An abasic site processing protein from Actinomycetota presents a binder with an awkward chemical problem. The site in question is mostly loops, where positively charged side chains, exposed backbone and greasy patches lie side by side. Covering a polar group strips away its water, so a binder must offer something in return.

The target: MCGRFVQAGSLQQLSTLLNVTVDDLSATPQARYNIAPAAIVAALCDRNDHLTVAQFEWGLIPSWTKDPSIGQRLVNARAETVWEKPSFRAAIRSSRVVVPADGFFEWSPARRDGPRGRNGKPVKEPHYFTRGDEQPMLLGGISSLWRNPLDAEDMRHTLCLLTTAANPTMQRIHHRMPVIIEASGVEQWLVTSEHDAREALDHVLTPASEEVLVEHVVSTEVNNSRNEGKHLIAPTDESQTTLF

The starting design, a 67-residue minibinder: MTKEERFARRLRKAENDDDLVYLIFKFSGKLSPTTMRRIVKDSGNKKFYDYFEDFWEDNYAPLFEEE

The predicted pose of the binder on its target:
């Protein structure tokens, strides 16, 4: 499950990689190093035959939802079933997005000799994943526009992230990984017609090759989603802890 | 009839995963995700249990594991 990521410099890097100017870069939120579900996030989408950056609530609300109260948000969609599931099948066909990230976090299982919480019990160990080529990570997503049936002025642009089975390198840490879009495939991912989408894009929904990602262990401070700051992506190796 | 009893009754009438998804959203705001998870587990329907556990992992687990 992809539940935490960083958006700090990645939108500017995406614009450079695509060799295009996106109109809404100035609307990008301040740098965020511990983005969790329910946050507002920036994503690239196709609106009116024009690629644009827009803001979305992370937590997809299906358009048929009557009352989107707490706990009724879709954070991830599994690529293996996304074409068929009622919550996702329309969105994957017609409302795809790309979420640029500097990187994402994922947790390995708690171990006896690993980090410990305030109560002295072992806790899951956080890892920060980036691309090995130092380019921005381009997370595949799908979006929905939810309109409140009781208030026509209350509309919410929402998204969820696509996940797939972990590749063998990622499997050592967690059994799921995000769908990662290569820069060369972004335009096709965003603009392919609803009719053509499954045949043209299903291959995109597979795990990235093992060489794409590198990772390092970070402080368990990131475990609390209220913590924020660039230090959250810093390695915890001995060279970092011995600077003092 | 309690909201929990209504959910359980409608769950027994559900025929497929689409019906389950509809019920989850219909009872959103009326039952907690943890309560719905327990009722689906107790129903004895293995397909619905497996689907709800994937749904939980994808959508709810991060919200409750750090509390």
């Amino acid at each position: 499950m992809c539940g935490r990521f960083v958006q700090a410099g990645s939108l500017q890097q995406l614009s450079t990689l695509l060799n295009v100017t996106v109109d809404d870069l100035s609307a990008t939120p301040q740098a965020r190093y511990n983005i969790a579900p329910a946050a507002i996030v920036a994503a690239l989408c196709d609106r009116n035959d024009h690629l644009t950056v827009a803001q979305f609530e992370w937590g997809l609300i299906p358009s048929w939802t009557k009352d989107p109260s707490i706990g009724q948000r879709l954070v991830n969609a599994r690529a293996e079933t996304v074409w068929e599931k009622p919550s996702f099948r329309a969105a994957i066909r017609s409302s795809r997005v790309v979420v640029p990230a500097d990187g994402f976090f994922e947790w390995s299982p708690a171990r006896r000799d690993g980090p410990r919480g305030r109560n002295g019990k072992p806790v899951k160990e956080p890892h920060y994943f980036t691309r090995g080529d130092e380019q921005p990570m381009l997370l595949g997503g799908i979006s929905s526009l939810w309109r409140n049936p009781l208030d026509a002025e209350d509309m919410r642009h929402t998204l969820c992230l696509l996940t797939t089975a972990a590749n063998p390198t990622m499997q050592r840490i967690h059994h799921r990984m995000p769908v990662i879009i290569e820069a060369s495939g972004v335009e096709q991912w965003l603009v392919t017609s609803e009719h053509d989408a499954r045949e043209a894009l299903d291959h995109v929904l597979t795990p990235a090759s093992e060489e794409v990602l590198v990772e390092h262990v970070v402080s368990t401070e990131v475990n609390n989603s209220r913590n924020e700051g660039k230090h959250l992506i810093a390695p915890t190796d001995e060279s970092q802890t011995t600077l003092f | 009839m309690t909201k929990e009893e209504r959910f359980a009754r409608r769950l027994r009438k559900a025929e497929n995963d689409d019906d389950l998804v509809y019920l989850i959203f219909k009872f959103s705001g009326k039952l907690s995700p943890t309560t719905m998870r327990r009722i689906v587990k107790d129903s004895g329907n293995k397909k619905f249990y497996d689907y709800f556990e994937d749904f939980w992992e994808d959508n709810y687990a991060p919200l409750f594991e750090e509390e």

Every structure here is modelled, and every effect on binding comes from a calculation rather than an experiment. The binder meets the target mainly through its helices 2 and 4. Each step mutates the best design so far, and only improvements are carried forward.

Step 1 combines F25Y, Y51N and N59D. On helix 2, F25 nestles against target P62, W64, T65, Q72 and L74. On helix 4, Y51 leans on target K85, while N59 touches target L74 and hydrogen bonds to the V75 backbone. Are these mutations likely to harm binding?

Result: Yes, the predicted harm is large. No reliable bound arrangement emerges, so the blame cannot be divided.

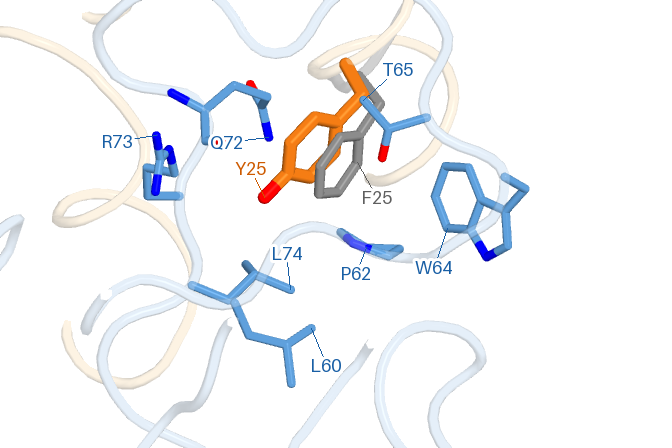
F25Y overlaid on the earlier pose near target W64 and L74, with the old side chain gray, the new one orange and target residues blue. Each close-up shows one of several predicted models, with close polar atoms joined by dashes; the text follows the consensus of the predictions, so the two can differ.

Step 2 brings F25L, D54E and P62W. F25 occupies that same patch; on helix 4, D54 forms a salt bridge with target R78, and binder P62 rests on target M1. Which way would binding move?

Result: Upward, most likely, and all three are kept. L25 touches target P62, E54 retains the bridge, and W62 lies against target P37. Binder S28 gains hydrogen bonds to the target backbone at G71 and Q72, while Y60 loses its bond to target Q72. The smaller leucine may let helix 2 settle closer, though no mutation can be credited individually.

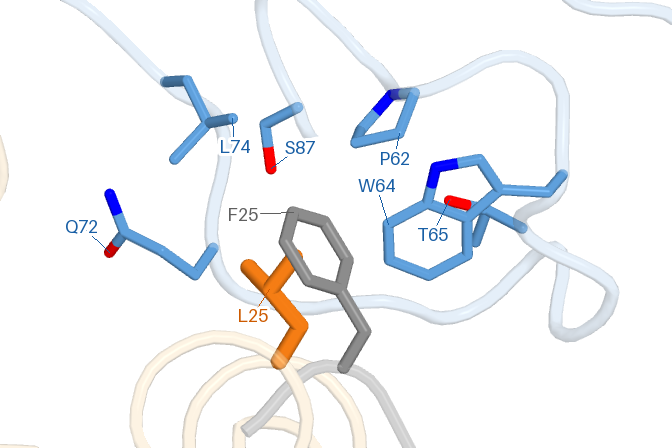
F25L among target P62, W64, Q72 and L74.

Step 3 tries Y22R, E57Q and E66K. Y22 on helix 2 contacts target W64, E57 on helix 4 pairs with target R78 and hydrogen bonds to H175, and E66 in the tail bonds to target S225. True or false: these mutations would favor binding?

Result: False; predicted binding weakens. Q57 and K66 only graze the target, and R22 lands near target R89. A lost salt bridge and repulsion between arginines could both contribute.

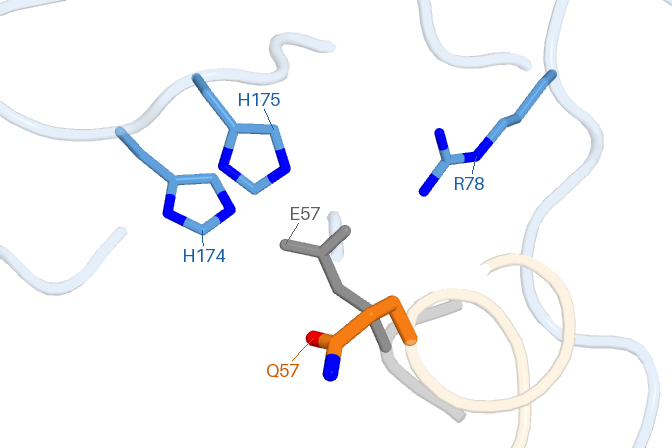
E57Q beside target R78 and H175.

Step 4 makes S28A, E57A and Y60S. S28 on helix 2 bonds to the target backbone, E57 holds target R78 and H175, and Y60 on helix 4 rests on target Q72. Is binding likely to suffer?

Result: Yes, severely, by prediction, and the binder's placement becomes uncertain. All three side chains shrink, perhaps removing too much support at once.

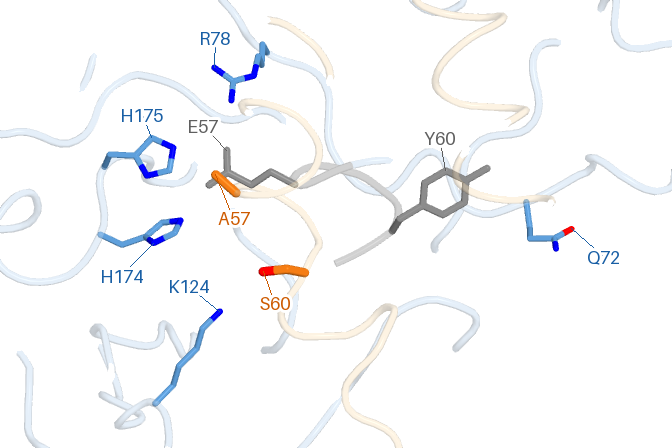
E57A and Y60S with target Q72, R78 and H175.

Step 5 is E57S alone, replacing the glutamate that engages target R78 and H175. Where would binding go?

Result: Downward, most likely. Serine merely brushes target M1 and R78. Short and uncharged, it keeps neither the salt bridge nor the hydrogen bond, which probably explains the loss.

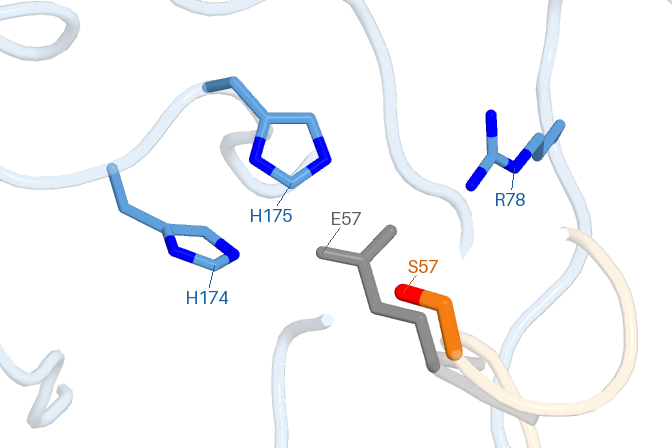
E57S near target R78, H174 and H175.

Step 6 groups E57D, W62Y and E67Q. E57 pairs with target R78, W62 covers target P37, and E67 at the binder's end bridges to target R118. True or false: this set would help binding?

Result: False; it is expected to hurt. D57 keeps glutamate's partners and Y62 touches target M1, P37 and V75, but Q67 loses its salt bridge. That is a plausible cost, although the other swaps may fit less well than their contacts suggest.

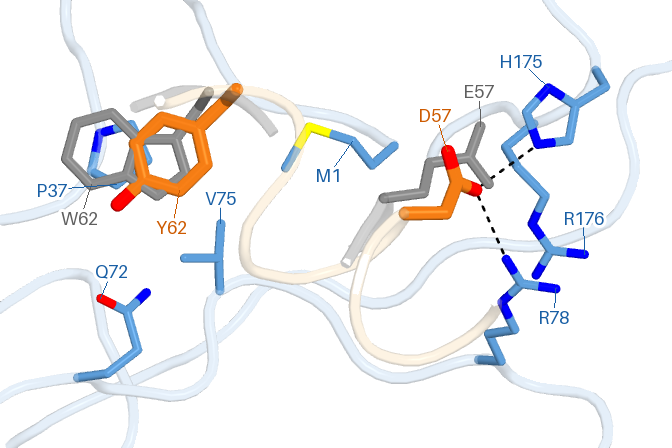
E57D and W62Y with target M1, P37, R78 and H175.

Step 7, W62K, puts a flexible, charged chain where a broad ring meets target P37. Is it likely to be harmful?

Result: Yes, computed binding falls. K62 bridges to target E106 and bonds to the target M1 backbone, but the P37 contact goes, as does the bond from binder S28 to target Q72. The new polar contacts may not repay the cost of shedding water and losing the ring's packing.

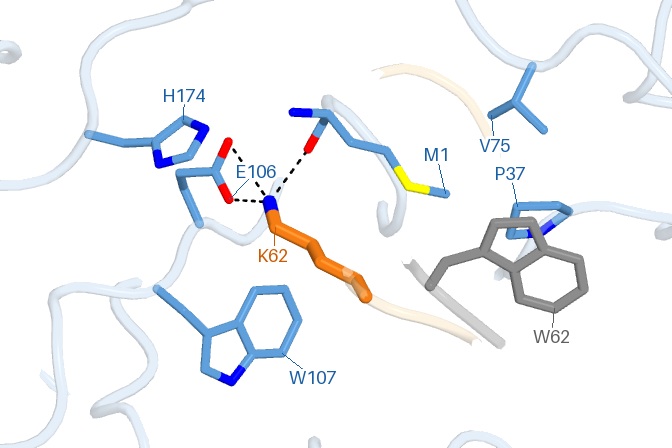
W62K among target M1, P37 and E106.

Step 8 introduces E57D, D58G and E67Y. E57 and its helix 4 neighbor D58 both pair with target R78, and E67 with target R118. In which direction would binding shift?

Result: Sharply downward, the prediction says, with no dependable pose. Glycine removes a charge and tends to loosen helices, making D58G a suspect, though this step does not isolate it.

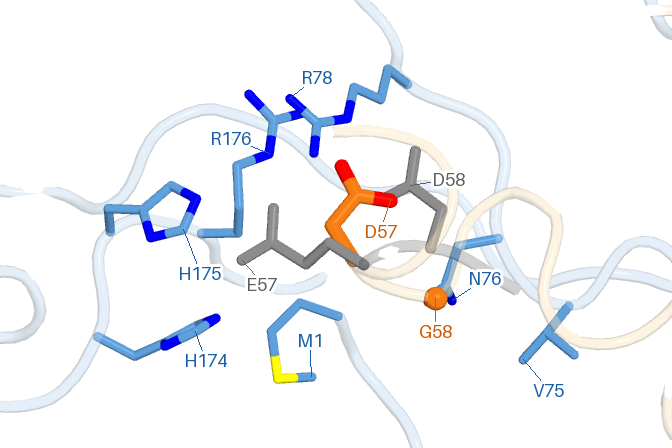
E57D and D58G overlaid on the earlier pose near target N76, R78 and H175.

Step 9 tests D18G, Y22F and E67D. On helix 2, D18 touches target P86 and Y22 touches target W64; E67 reaches target R118. True or false: binding would benefit?

Result: False; modelled binding declines. F22 preserves the W64 contact, but G18 hardly reaches P86 and D67 loses the bridge. The two shortened side chains seem the likelier causes.

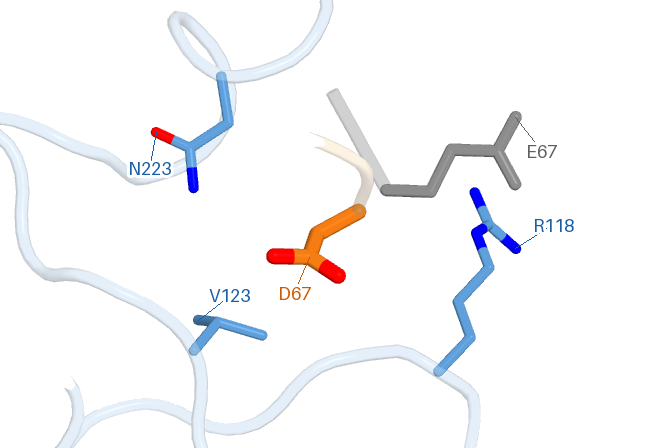
E67D with target R118, V123 and N223.

Step 10 joins S28T, E57D and Y60T. S28 and Y60 both meet target Q72, while E57 engages target R78 and H175. Are these likely to damage binding?

Result: Yes, a steep drop is predicted, and the complex cannot be placed with confidence. Threonine branches close to the backbone and often suits helices poorly, which might matter at either position.

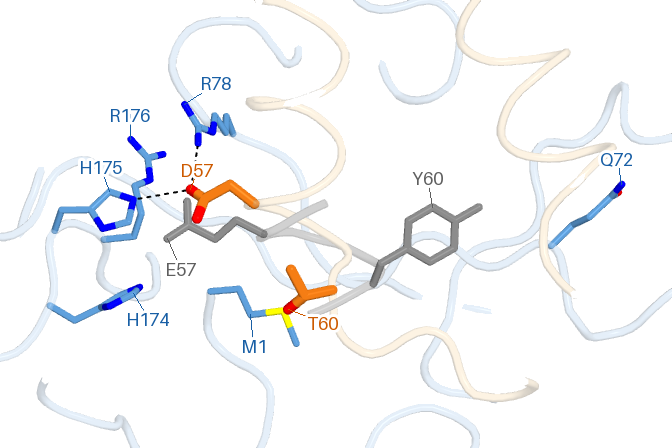
E57D and Y60T near target Q72, R78 and H175.

Step 11 applies Y22M, S28G and G29S. Y22 sits against target W64, S28 bonds to the backbone of target G71 and Q72, and G29, in the following loop, skims target S69 and G71. Which way would binding go?

Result: Upward, most likely, and this becomes the best design so far. M22 keeps the W64 contact, and S29 touches the target only lightly. The backbones of binder G28 and L25 bond to target S69 and Q72 respectively, while N59 and Y60 gain bonds to the target backbone at N76 and G71. D17 loses a salt bridge to target K85, and Y60 leaves target Q72. A closer fit along the target loop may outweigh those losses, but the credit belongs to the set.

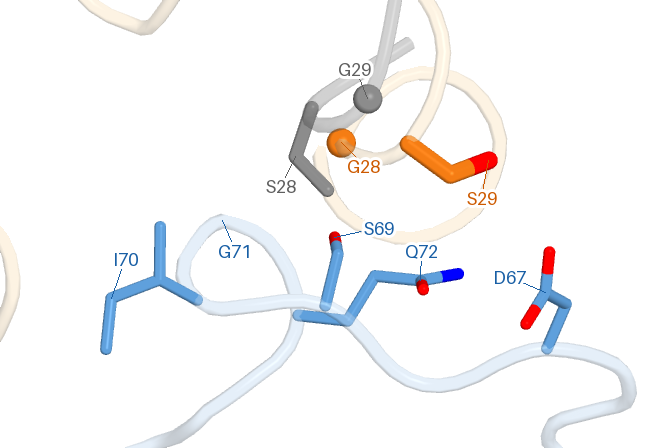
S28G and G29S beside target D67, S69, G71 and Q72.

Step 12 combines F27Y, S29G and E57Y. F27 on helix 2 has no lasting target contact, S29 skims the target loop, and E57 holds target R78 and H175. True or false: these would strengthen binding?

Result: False; weaker binding is predicted. Y27 and G29 offer little contact. Y57 packs widely and bonds to target H174 and the M1 backbone, yet gives up the salt bridge. Binder Y51 and L63 also lose their packing. The extra surface may be a poor trade for the charge.

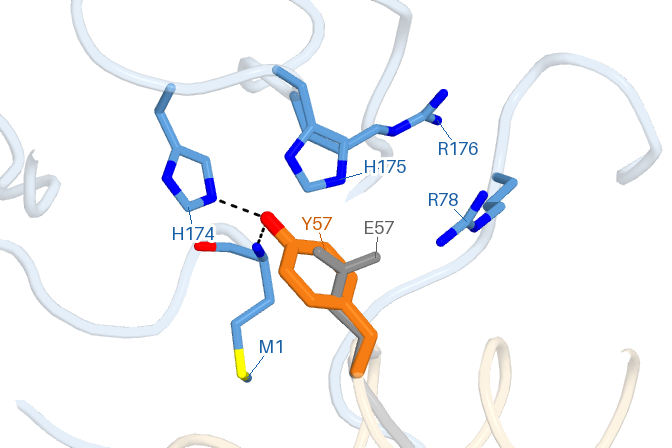
E57Y among target M1, R78, H174 and H175.

Step 13 makes E54D, D58L and W62I. Both acids pair with target R78, and W62 now covers target P37 and I70. Is harm to binding likely?

Result: Yes, the computed loss is large, with no trustworthy pose to inspect. Shortening one acid and removing another plausibly disrupts the grip on R78, and losing the ring may add to it.

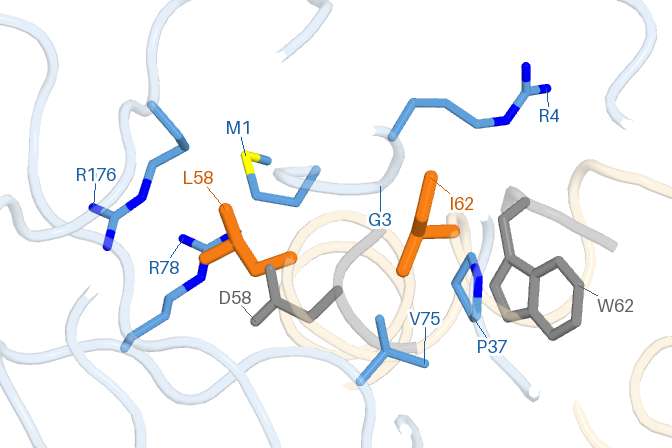
D58L and W62I overlaid on the earlier pose near target P37, V75 and R78.

Step 14 is L63F, enlarging a helix 4 leucine that rests on target I70. How would binding respond?

Result: It would most likely fall. F63 touches target P37 and I70, and binder S29 meets target D67, but W62 loses its I70 contact. The new ring may crowd its tryptophan neighbor.

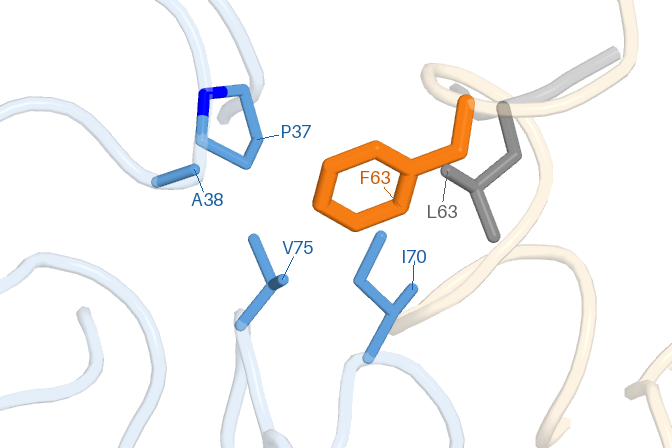
L63F beside target P37 and I70.

Step 15, D58Q, replaces an aspartate that lies against target R78 and forms a salt bridge with it. True or false: glutamine would favor binding?

Result: False; predicted binding drops greatly, and this mutation alone leaves the binder without a convincing placement. Together with the glycine and leucine variants, it suggests that a short, negatively charged side chain matters here.

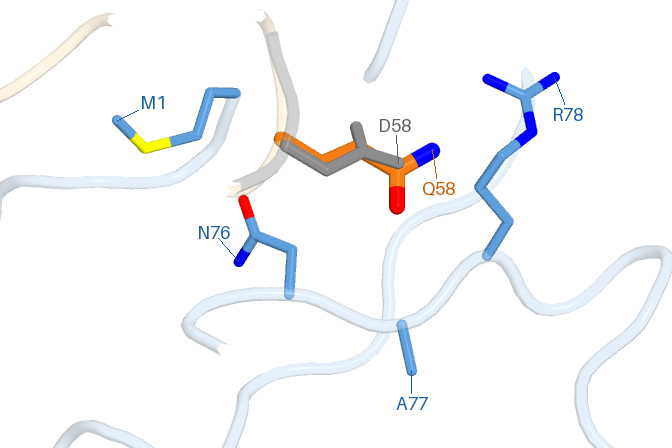
D58Q with target N76 and R78.

Step 16 tries E54D, E57Y and Y60R. E54 and E57 pair with target R78, while Y60 bonds to the backbone of target G71. Are these likely to hurt?

Result: Yes, heavily, according to the calculation, which settles on no firm pose. Removing an acid and adding an arginine probably suits this positively charged surface badly.

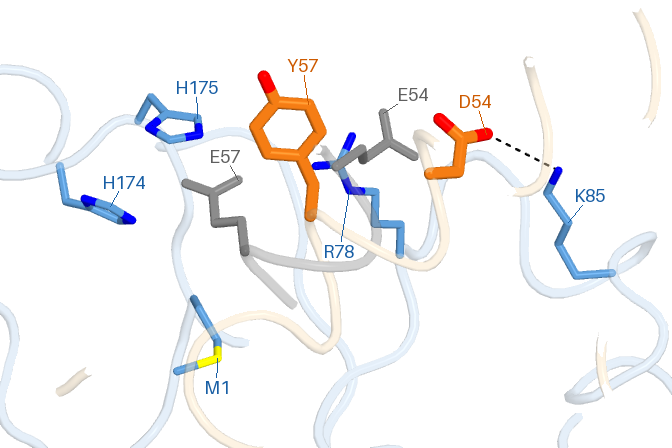
E57Y and E54D near target R78, K85 and H175.

Step 17 brings E54Q, L63V and E65Y. E54 bridges to target R78, L63 contacts target I70, and E65 in the tail grazes target K124. In which direction would binding move?

Result: Downward, most likely. Q54 still touches R78 but has no charge to pair with it, V63 and W62 both lose I70, and Y65 only brushes target N223. N59 also loses its bond to target N76. Binder D17 regains target K85 and S29 bonds to target D67, apparently too little compensation.

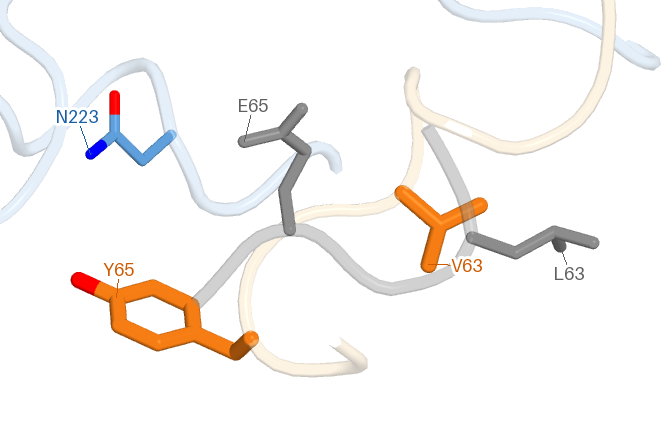
E65Y and L63V with target N223, the old binder overlaid on the new pose.

Step 18 is D17T, on helix 2, where the aspartate makes only glancing contact with target K85. True or false: threonine would favor binding?

Result: True; predicted binding improves, and the mutation is kept. T17 hydrogen bonds to K85. A well-placed hydroxyl may be worth more than a charge that scarcely reaches its partner.

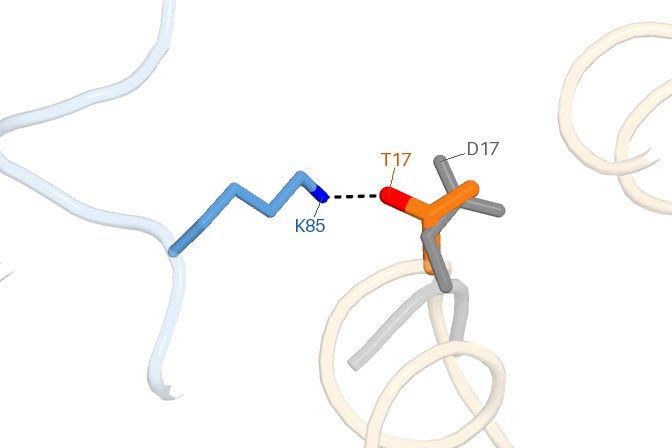
D17T beside target K85.

The best design overall carries D17T, Y22M, F25L, S28G, G29S, D54E and P62W. It is predicted to bind far better than the start, with a confidently modelled interface.

Its sequence: MTKEERFARRLRKAENTDDLVMLILKFGSKLSPTTMRRIVKDSGNKKFYDYFEEFWEDNYAWLFEEE

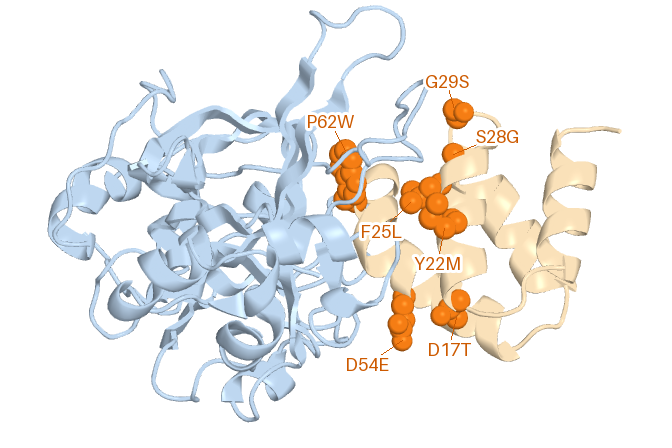
The final complex, target pale blue and binder pale orange, with side chains that differ from the start as orange spheres.

What does this target want? The predictions favor, above all, an acidic cluster on helix 4, with E54, E57 and D58 gathered around target R78. Single mutations support D58 most strongly and E57 as well; the case for E54 rests on combined changes. Further along, they favor tryptophan at 62 against target P37 and V75, and leucine at 63 against target I70. Binder F55 and N59 cover target L74, while N59 and Y60 supply hydrogen bonds to exposed target backbone.

On helix 2, the favored design has a small hydrogen-bonding residue at 17 and an acid at 18 for target K85, nonpolar M22 and L25 against target W64, and glycine at 28 beside the target loop. Of these, only position 17 was tested alone.

The predictions discourage neutralizing the acids around target R78, putting lysine at binder position 62, or enlarging 63 to phenylalanine. Replacing Y60 also looks risky, though it always changed alongside E57. Above all, they warn against buying new contacts at the expense of that charge pairing or the packing next to it.